Q: The target is an ImmA/IrrE family metallo-endopeptidase from Corynebacterium: MTNDDLHQLADQLGVTITTHDRGPKGWYHHHTRTISLRSDLRAANYRCTLAHELGHALAGDVPTGIAHFDQRAERAADMTAANMLISHAEYAAAEALYGAHPGAIARELGVTTHILAVWRDTYERQRT

The starting nanobody, numbered sequentially rather than by an antibody scheme, is: QVQLVESGGGLVQAGGSLRLSCAASGSDLPIPIMGWYRQAPGKQRELVAAINIMGGTNYADSVKGRFTISRGNAKNTVYLQMNSLSVEDTAVYYCAATRLFDRDVVLPRSDIAYWGQGTQVTVSS

Computed backbone of the complex, before any changes:
């Protein structure tokens, strides 16, 4: 999904996107249906952060204050972001060009190496 | 809590058409992927079709070109238009939904959070 596709998804969810200058890369507040992205995010960091916060929006996530549940929600948001940004066809084409070199594949796909690693960890799950 | 309610099943002659509907209630959020599984007597449940919130679709090979899945304006209603029905399409059709998003519209049985009660489709020769 392009940045325009991610913004269209936000619109379909009734989510407002705004910016902030300092602190974490992004956050989602479910009660206001608002995503905030740090204003210095560029390229792959922008895409991956926006997709991650959209993962929280899709789940209706609200922090519980309980580490086990909040960590599970963060992992789920990362998995959702990876599934938004990387298709099997795109990954296969990049791997054919660059081999199993994660840095080159991540650069080709326009994602962070973290999101690529998340996607690869879920790749072994059977798709039906 | 989310409930899925199917409608539109019934008896139809081979070569005929049916339209299934599934409405989700109990969620303020759009459901990321909705679709249908079916189960014929003595067989495992199999995926028929799925659609995501962005309009992406996935079809079983056995129904491609004959069945069309679509999503209502409210995003929590899905429809399955079934054309050119054959006796092999006879099954109980279950609405299925997940909160997990996938742009390839993968809806594996293990990811399904909600099931409908099923609606019978019977195709007579």
């Amino acid at each position: 999904m392009t940045n325009d596709d991610l913004h269209q998804l936000a619109d379909q969810l009734g989510v407002t996107i705004t910016t902030h200058d300092r602190g974490p890369k992004g956050w989602y507040h479910h009660h206001t249906r608002t995503i905030s992205l740090r204003s210095d995010l560029r390229a792959a960091n922008y895409r991956c952060t926006l997709a991650h916060e959209l993962g929280h929006a899709l789940a209706g996530d609200v922090p519980t204050g309980i580490a086990h549940f909040d960590q599970r929600a963060e992992r789920a948001a990362d998995m959702t972001a990876a599934n938004m940004l990387i298709s099997h066809a795109e990954y296969a084409a990049a791997e054919a060009l660059y081999g199993a070199h994660p840095g080159a594949i991540a650069r080709e796909l326009g994602v962070t190496t973290h999101i690529l690693a998340v996607w690869r960890d879920t790749y072994e799950r059977q798709r039906t | 809590q989310v409930q899925l309610v199917e409608s539109g099943g019934g008896l139809v002659q081979a070569g005929g058409s049916l339209r299934l509907s599934c409405a989700a209630s109990g969620s303020d959020l759009p459901i990321p992927i909705m679709g249908w599984y079916r189960q014929a007597p003595g067989k495992q449940r199999e995926l028929v079709a799925a659609i995501n919130i962005m309009g992406g679709t996935n079809y079983a090979d056995s129904v491609k070109g004959r069945f069309t899945i679509s999503r209502g304006n409210a995003k929590n209603t899905v429809y399955l238009q079934m054309n050119s029905l054959s006796v092999e399409d006879t099954a109980v059709y279950y609405c299925a939904a997940t909160r997990l998003f996938d742009r390839d519209v993968v809806l594996p049985r293990s990811d399904i959070a909600y099931w409908g009660q099923g609606t019978q489709v019977t195709v007579s020769s």

A: All structures and binding outcomes here are computed predictions, and none has been measured.

Q: The first step is R103T in the binder's CDR3. The arginine rests against target M84 and S87 and forms a salt bridge with E90. What happens?

A: The variant ranks far better and becomes the working design. Threonine gives up the salt bridge but keeps target M84 and S87, and adds contact with N83, including a hydrogen bond between the backbones. A short, branched side chain probably lets the loop sit more snugly here.

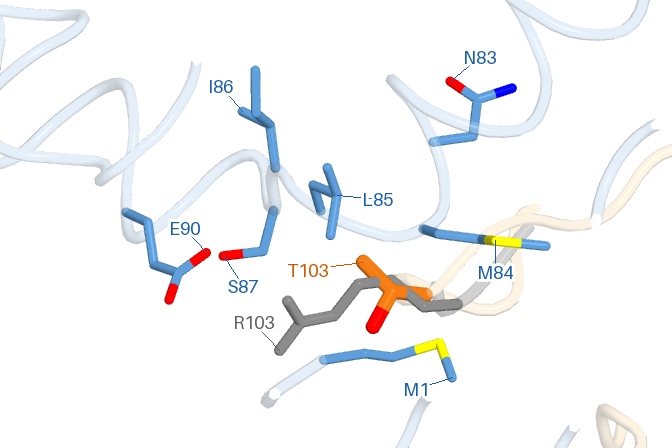
R103T near target N83, M84, S87 and E90, with the old side chain gray, the new one orange and target residues blue. Here and below, any dashes link polar atoms that lie close in one sampled model; only those that persist from model to model count as bonds in the text.

Q: What about V106L/R109E, at CDR3 positions with no lasting hold on the target?

A: This pair is predicted to bind better, and both replacements are carried forward. Binder L106 grazes target H88 and Q126, while E109 stays out of contact. Leucine's longer reach or the charge reversal could help, but their effects cannot be separated.

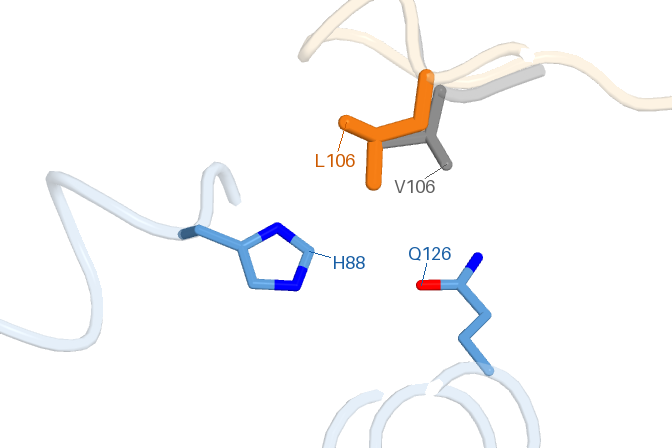
V106L beside target H88 and Q126.

Q: Next is I31F/I53L/M54R/T103R. Binder I31 in CDR1 has no regular partner. In CDR2, I53 touches target L9, and M54 lies across target M1, D5, Q8 and L9. T103 holds target N83, M84 and S87.

A: It ranks far worse and is dropped. Binder R54 forms a salt bridge with target D5 and a hydrogen bond to Q8 but leaves L9. R103 regains target E90 while keeping the backbone bond to N83, L53 adds a backbone hydrogen bond to target Q12, and F31 finds no partner. Undoing the first step is a likely cost, and losing methionine's nonpolar contact may add to it.

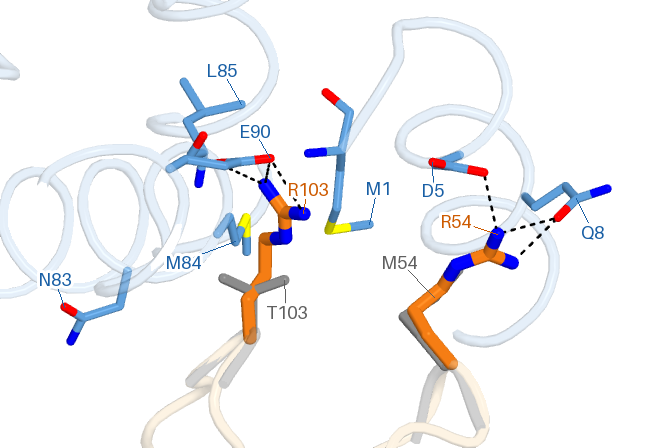
T103R and M54R with target M1, D5, Q8, N83, M84 and E90.

Q: And D104S? This CDR3 aspartate sits against target S87 and H88, hydrogen-bonding to both the backbone and side chain of H88.

A: It is predicted to be strongly deleterious, so D104 stays. Serine keeps no stable contact, and binder F101 and T103 lose their hydrogen bonds to target N83. The carboxylate seems to anchor this stretch of loop in a way a short hydroxyl cannot.

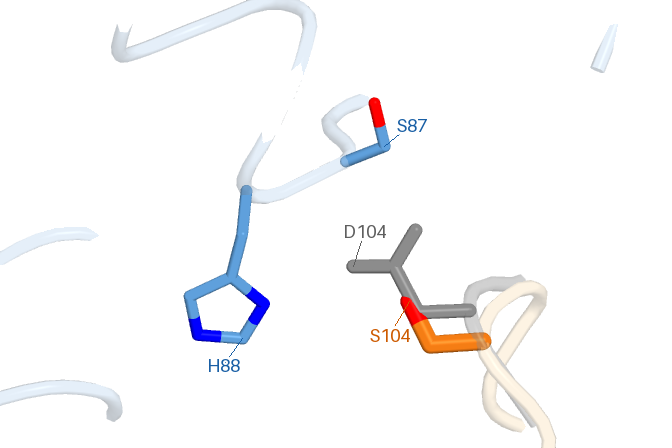
D104S beside target S87 and H88.

Q: How does I53L/T103P fare? It changes the binder residue on target L9 and the one on target N83, M84 and S87.

A: It is a much poorer predicted binder and is set aside. The pose shifts: binder L53 spreads over target L9, Q12 and L13, and CDR1 gains hydrogen bonds to target H30 and R33. However, P103 only brushes target N83, and binder D104 loses part of its hold. Proline restricts the backbone and lacks an amide hydrogen, which may explain the lost backbone pairing with N83.

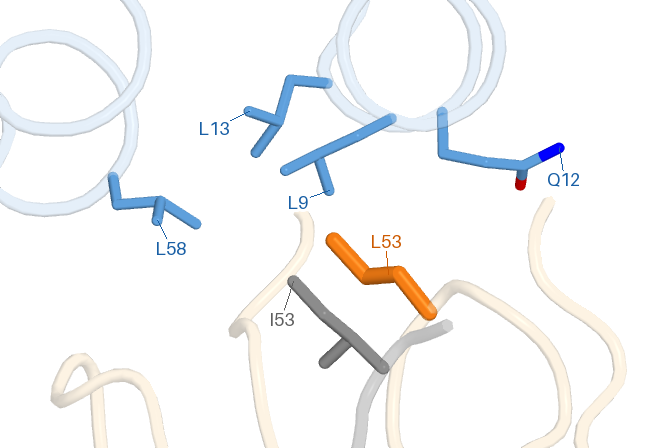
I53L among target L9, Q12, L13 and L58.

Q: Suppose that threonine, against target N83, M84 and S87, changes alone, as T103A?

A: The design ranks far worse, and threonine is retained. Alanine preserves the backbone bond to target N83 and still touches M84, but no longer nestles against N83 or S87. The backbone bond thus appears insufficient without threonine's branches to fill the site.

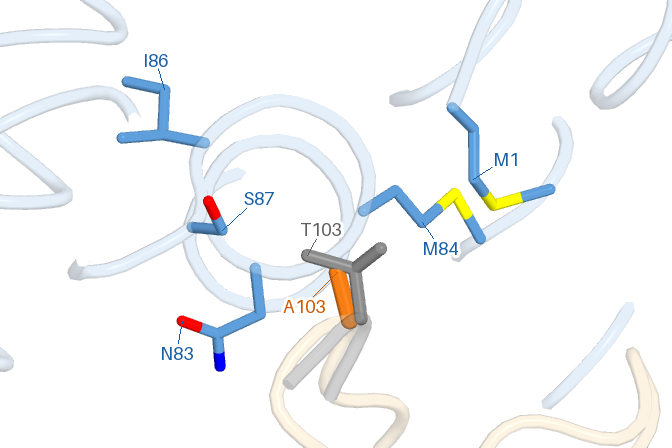
T103A with target N83, M84 and S87.

Q: Take P30S/I53V/F101R/D102I. Binder P30 in CDR1 touches target L13, and I53 touches target L9. In CDR3, F101 lies against target M1 and M84 with a backbone hydrogen bond to N83, while D102 skims target N83 and Q126.

A: Predicted binding is far worse, and nothing is kept. The binder cannot be placed reliably, so its new contacts are unknown. Putting a charge between the target's methionines while trimming other nonpolar contacts is a plausible cause.

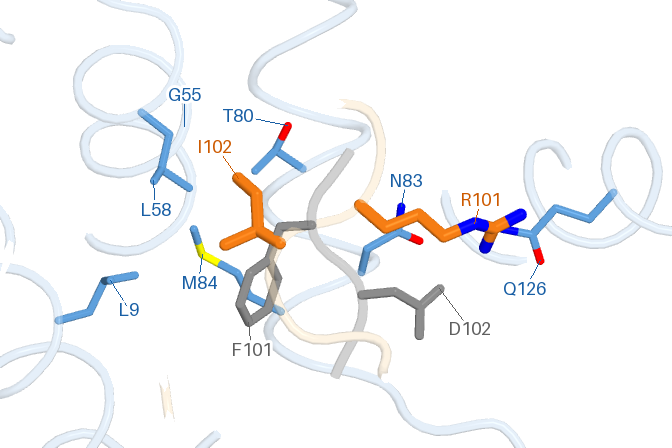
F101R and D102I laid onto the earlier design's pose, near target L58, N83, M84 and Q126.

Q: What does L29Q do? This CDR1 leucine leans on target G60.

A: It is predicted to be neutral, and the working design keeps leucine. Glutamine hydrogen-bonds to target R33 and the backbone of A57, while binder D104 loses some contact with target H88. The new bonds may only offset the lost contacts and the cost of shedding water.

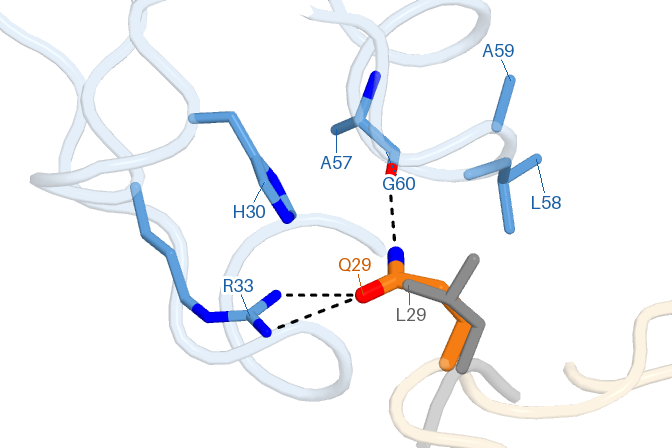
L29Q near target R33, A57 and G60.

Q: And L29Y/F101M/D102N/D104Q? These binder residues respectively meet target G60; M1, M84 and N83; the edges of N83 and Q126; and S87 and H88.

A: This variant ranks far worse and is discarded. No trustworthy binding arrangement emerges. Given D104S, losing the aspartate is a reasonable suspect, though the other replacements may contribute.

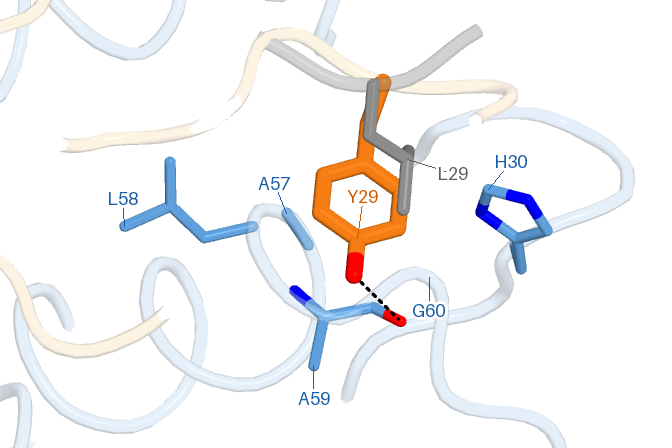
L29Y near target H30, A57, L58 and G60.

Q: What about L106K, where the binder's leucine lightly touches target H88 and Q126?

A: It is predicted to bind worse, so L106 remains. Lysine both contacts and hydrogen-bonds to target H88, so the contacts do not explain the decline.

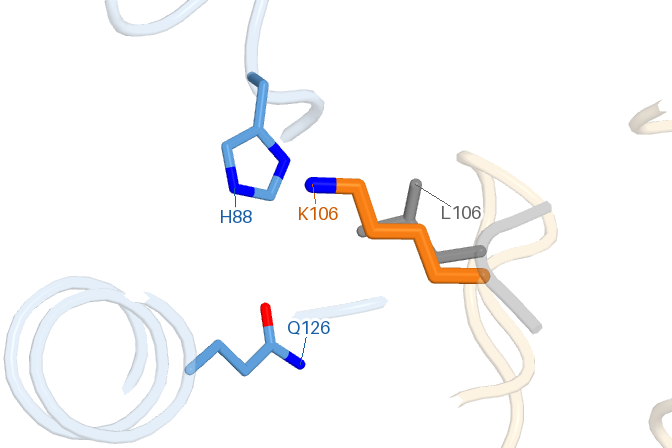
L106K beside target H88 and Q126.

Q: I53A/F101I alters the CDR2 residue on target L9 and the CDR3 ring on target M1 and M84. What follows?

A: A far poorer predicted binder, which is not adopted. Its placement is too uncertain to read contacts from. Both side chains stay nonpolar but shrink, suggesting that size or shape matters at one site or both.

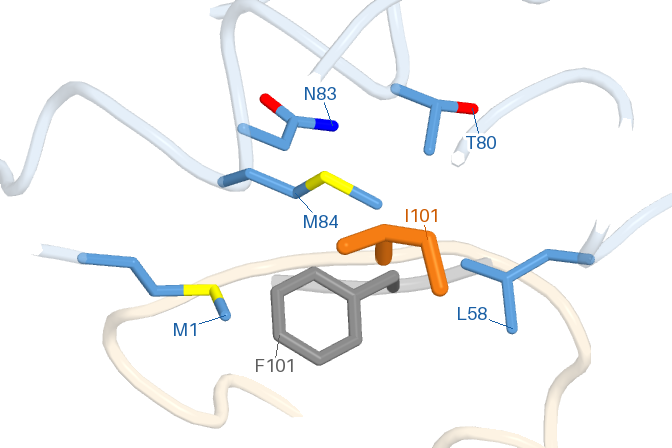
F101I laid onto the earlier design's pose, near target M1, L58, N83 and M84.

Q: Now L29T/I53L/T103A/I112V. Binder L29 meets target G60, I53 meets target L9, and T103 meets target N83, M84 and S87. I112 in CDR3 has no consistent contact.

A: It ranks far worse, leaving the working design unchanged. Binder T29 hydrogen-bonds to the backbone of target L58, P32 reaches that same leucine, and D28 bonds to target H30 and R33. L53 stays on target L9, and V112 remains unengaged. A103 retains only its backbone bond to target N83. Since T103A alone is strongly unfavorable, it probably masks any gain in CDR1.

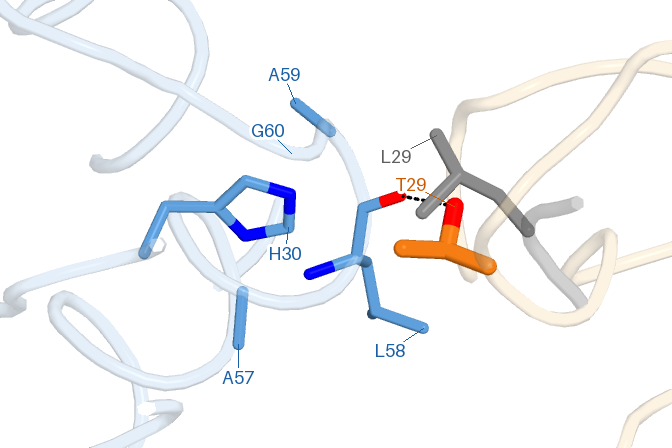
L29T near target H30, L58 and G60.

Q: How about M54D/F101N/D102N/D104K? Binder M54 covers target M1, D5, Q8 and L9, while the CDR3 residues meet target M1, N83, M84, S87, H88 and, faintly, Q126.

A: The combination is predicted to be highly deleterious and is left behind. It yields no dependable model of the complex. The likely trouble is that nonpolar contact residues turn polar while the charge at binder position 104 is reversed, but the blame cannot be divided.

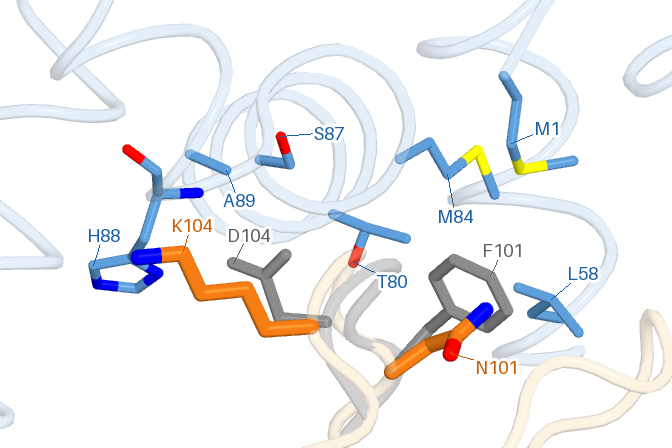
F101N and D104K laid onto the earlier design's pose, near target M1, M84, S87 and H88.

Q: Consider L29T/I31F/P32A/I53L. Binder L29 touches target G60 and I53 touches target L9, while I31 and P32 in CDR1 have no persistent partners.

A: It ranks better and becomes the working design. Binder T29 and A32 both settle against target L58, and L53 keeps target L9 while adding a backbone hydrogen bond to Q12. F31 stays unengaged. Elsewhere, binder D28 bonds to target H30 and R33, and R99 reaches target A59, although CDR3 gives up some contact with target N83 and H88.

Removing the proline may let CDR1 fit more closely, but P32A is never tested alone. The other replacements all appear in poorer variants that lack T103, which suggests that those declines owe much to losing the threonine.

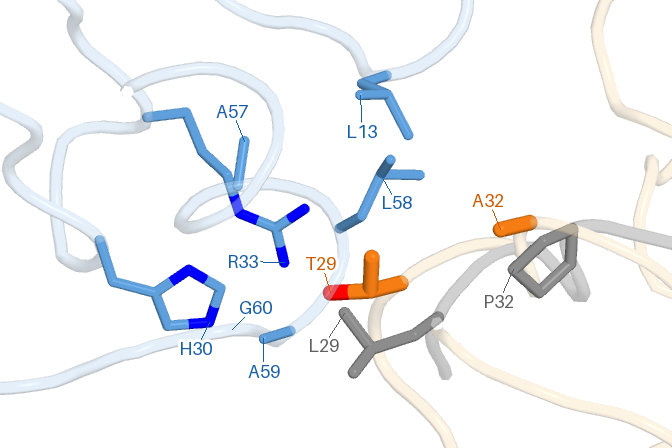
L29T and P32A with target H30, R33, L58 and A59.

Q: And M54I/R99V/F101L/T103I? Binder M54 spans target M1, D5, Q8 and L9. In CDR3, R99 touches target A59, F101 touches target M1 and M84, and T103 touches target M84 and S87 while bonding to the N83 backbone.

A: It is predicted to bind worse and is not carried forward. Binder I54 reaches only target M1, and L101 trades target M1 for L58 while keeping M84. V99 and I103 preserve their predecessors' contacts, the latter perhaps because isoleucine branches like threonine. Reduced coverage at position 54 is a plausible cost, though it is not isolated.

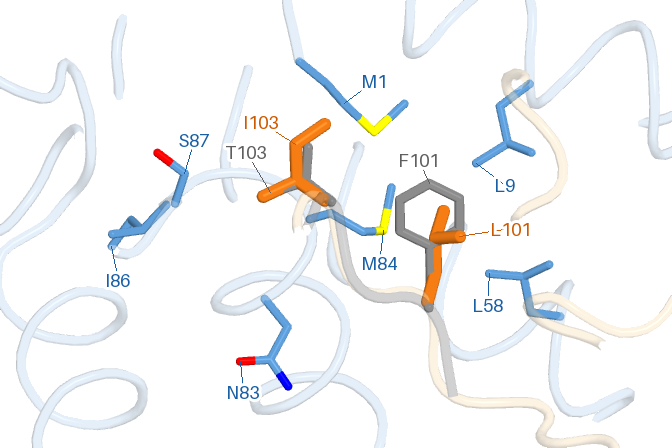
T103I and F101L among target M1, L58, N83, M84 and S87.

Q: Which design comes out best overall?

A: The one carrying L29T/I31F/P32A/I53L/R103T/V106L/R109E. It ranks far better than the start, and its interface is confidently predicted.

Its sequence is: QVQLVESGGGLVQAGGSLRLSCAASGSDTPFAIMGWYRQAPGKQRELVAAINLMGGTNYADSVKGRFTISRGNAKNTVYLQMNSLSVEDTAVYYCAATRLFDTDVLLPESDIAYWGQGTQVTVSS

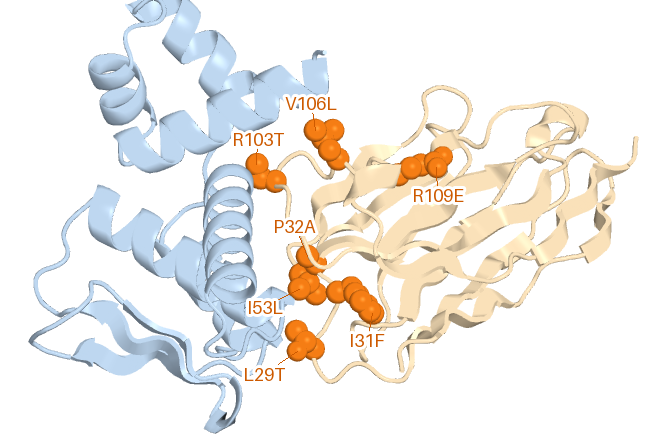
The whole final complex, with the target pale blue, the binder pale orange and side chains that differ from the start as orange spheres.

Q: What does this target want from a binder?

A: The predictions most clearly favor two CDR3 residues. One is threonine at 103, compact and branched, fitting target M84 and S87 while pairing backbones with N83. The other is aspartate at 104, hydrogen-bonding to target H88.

Less directly, combined replacements point to an aromatic ring at binder 101 against target M1 and M84, a long nonpolar methionine at 54 across target M1, D5, Q8 and L9, and leucine or isoleucine at 53 on target L9. The favored CDR1 places small T29 and A32 against target L58, P30 against target L13, and acidic D28 by target H30 and R33.

The predictions disfavor arginine, alanine and probably proline at binder 103, giving up the aspartate at 104, and lysine at 106. Every variant replacing binder M54 or F101 also ranks worse, though always alongside other changes. Above all, they favor keeping the close CDR3 fit, since extra hydrogen bonds or salt bridges do not make up for losing it in these variants.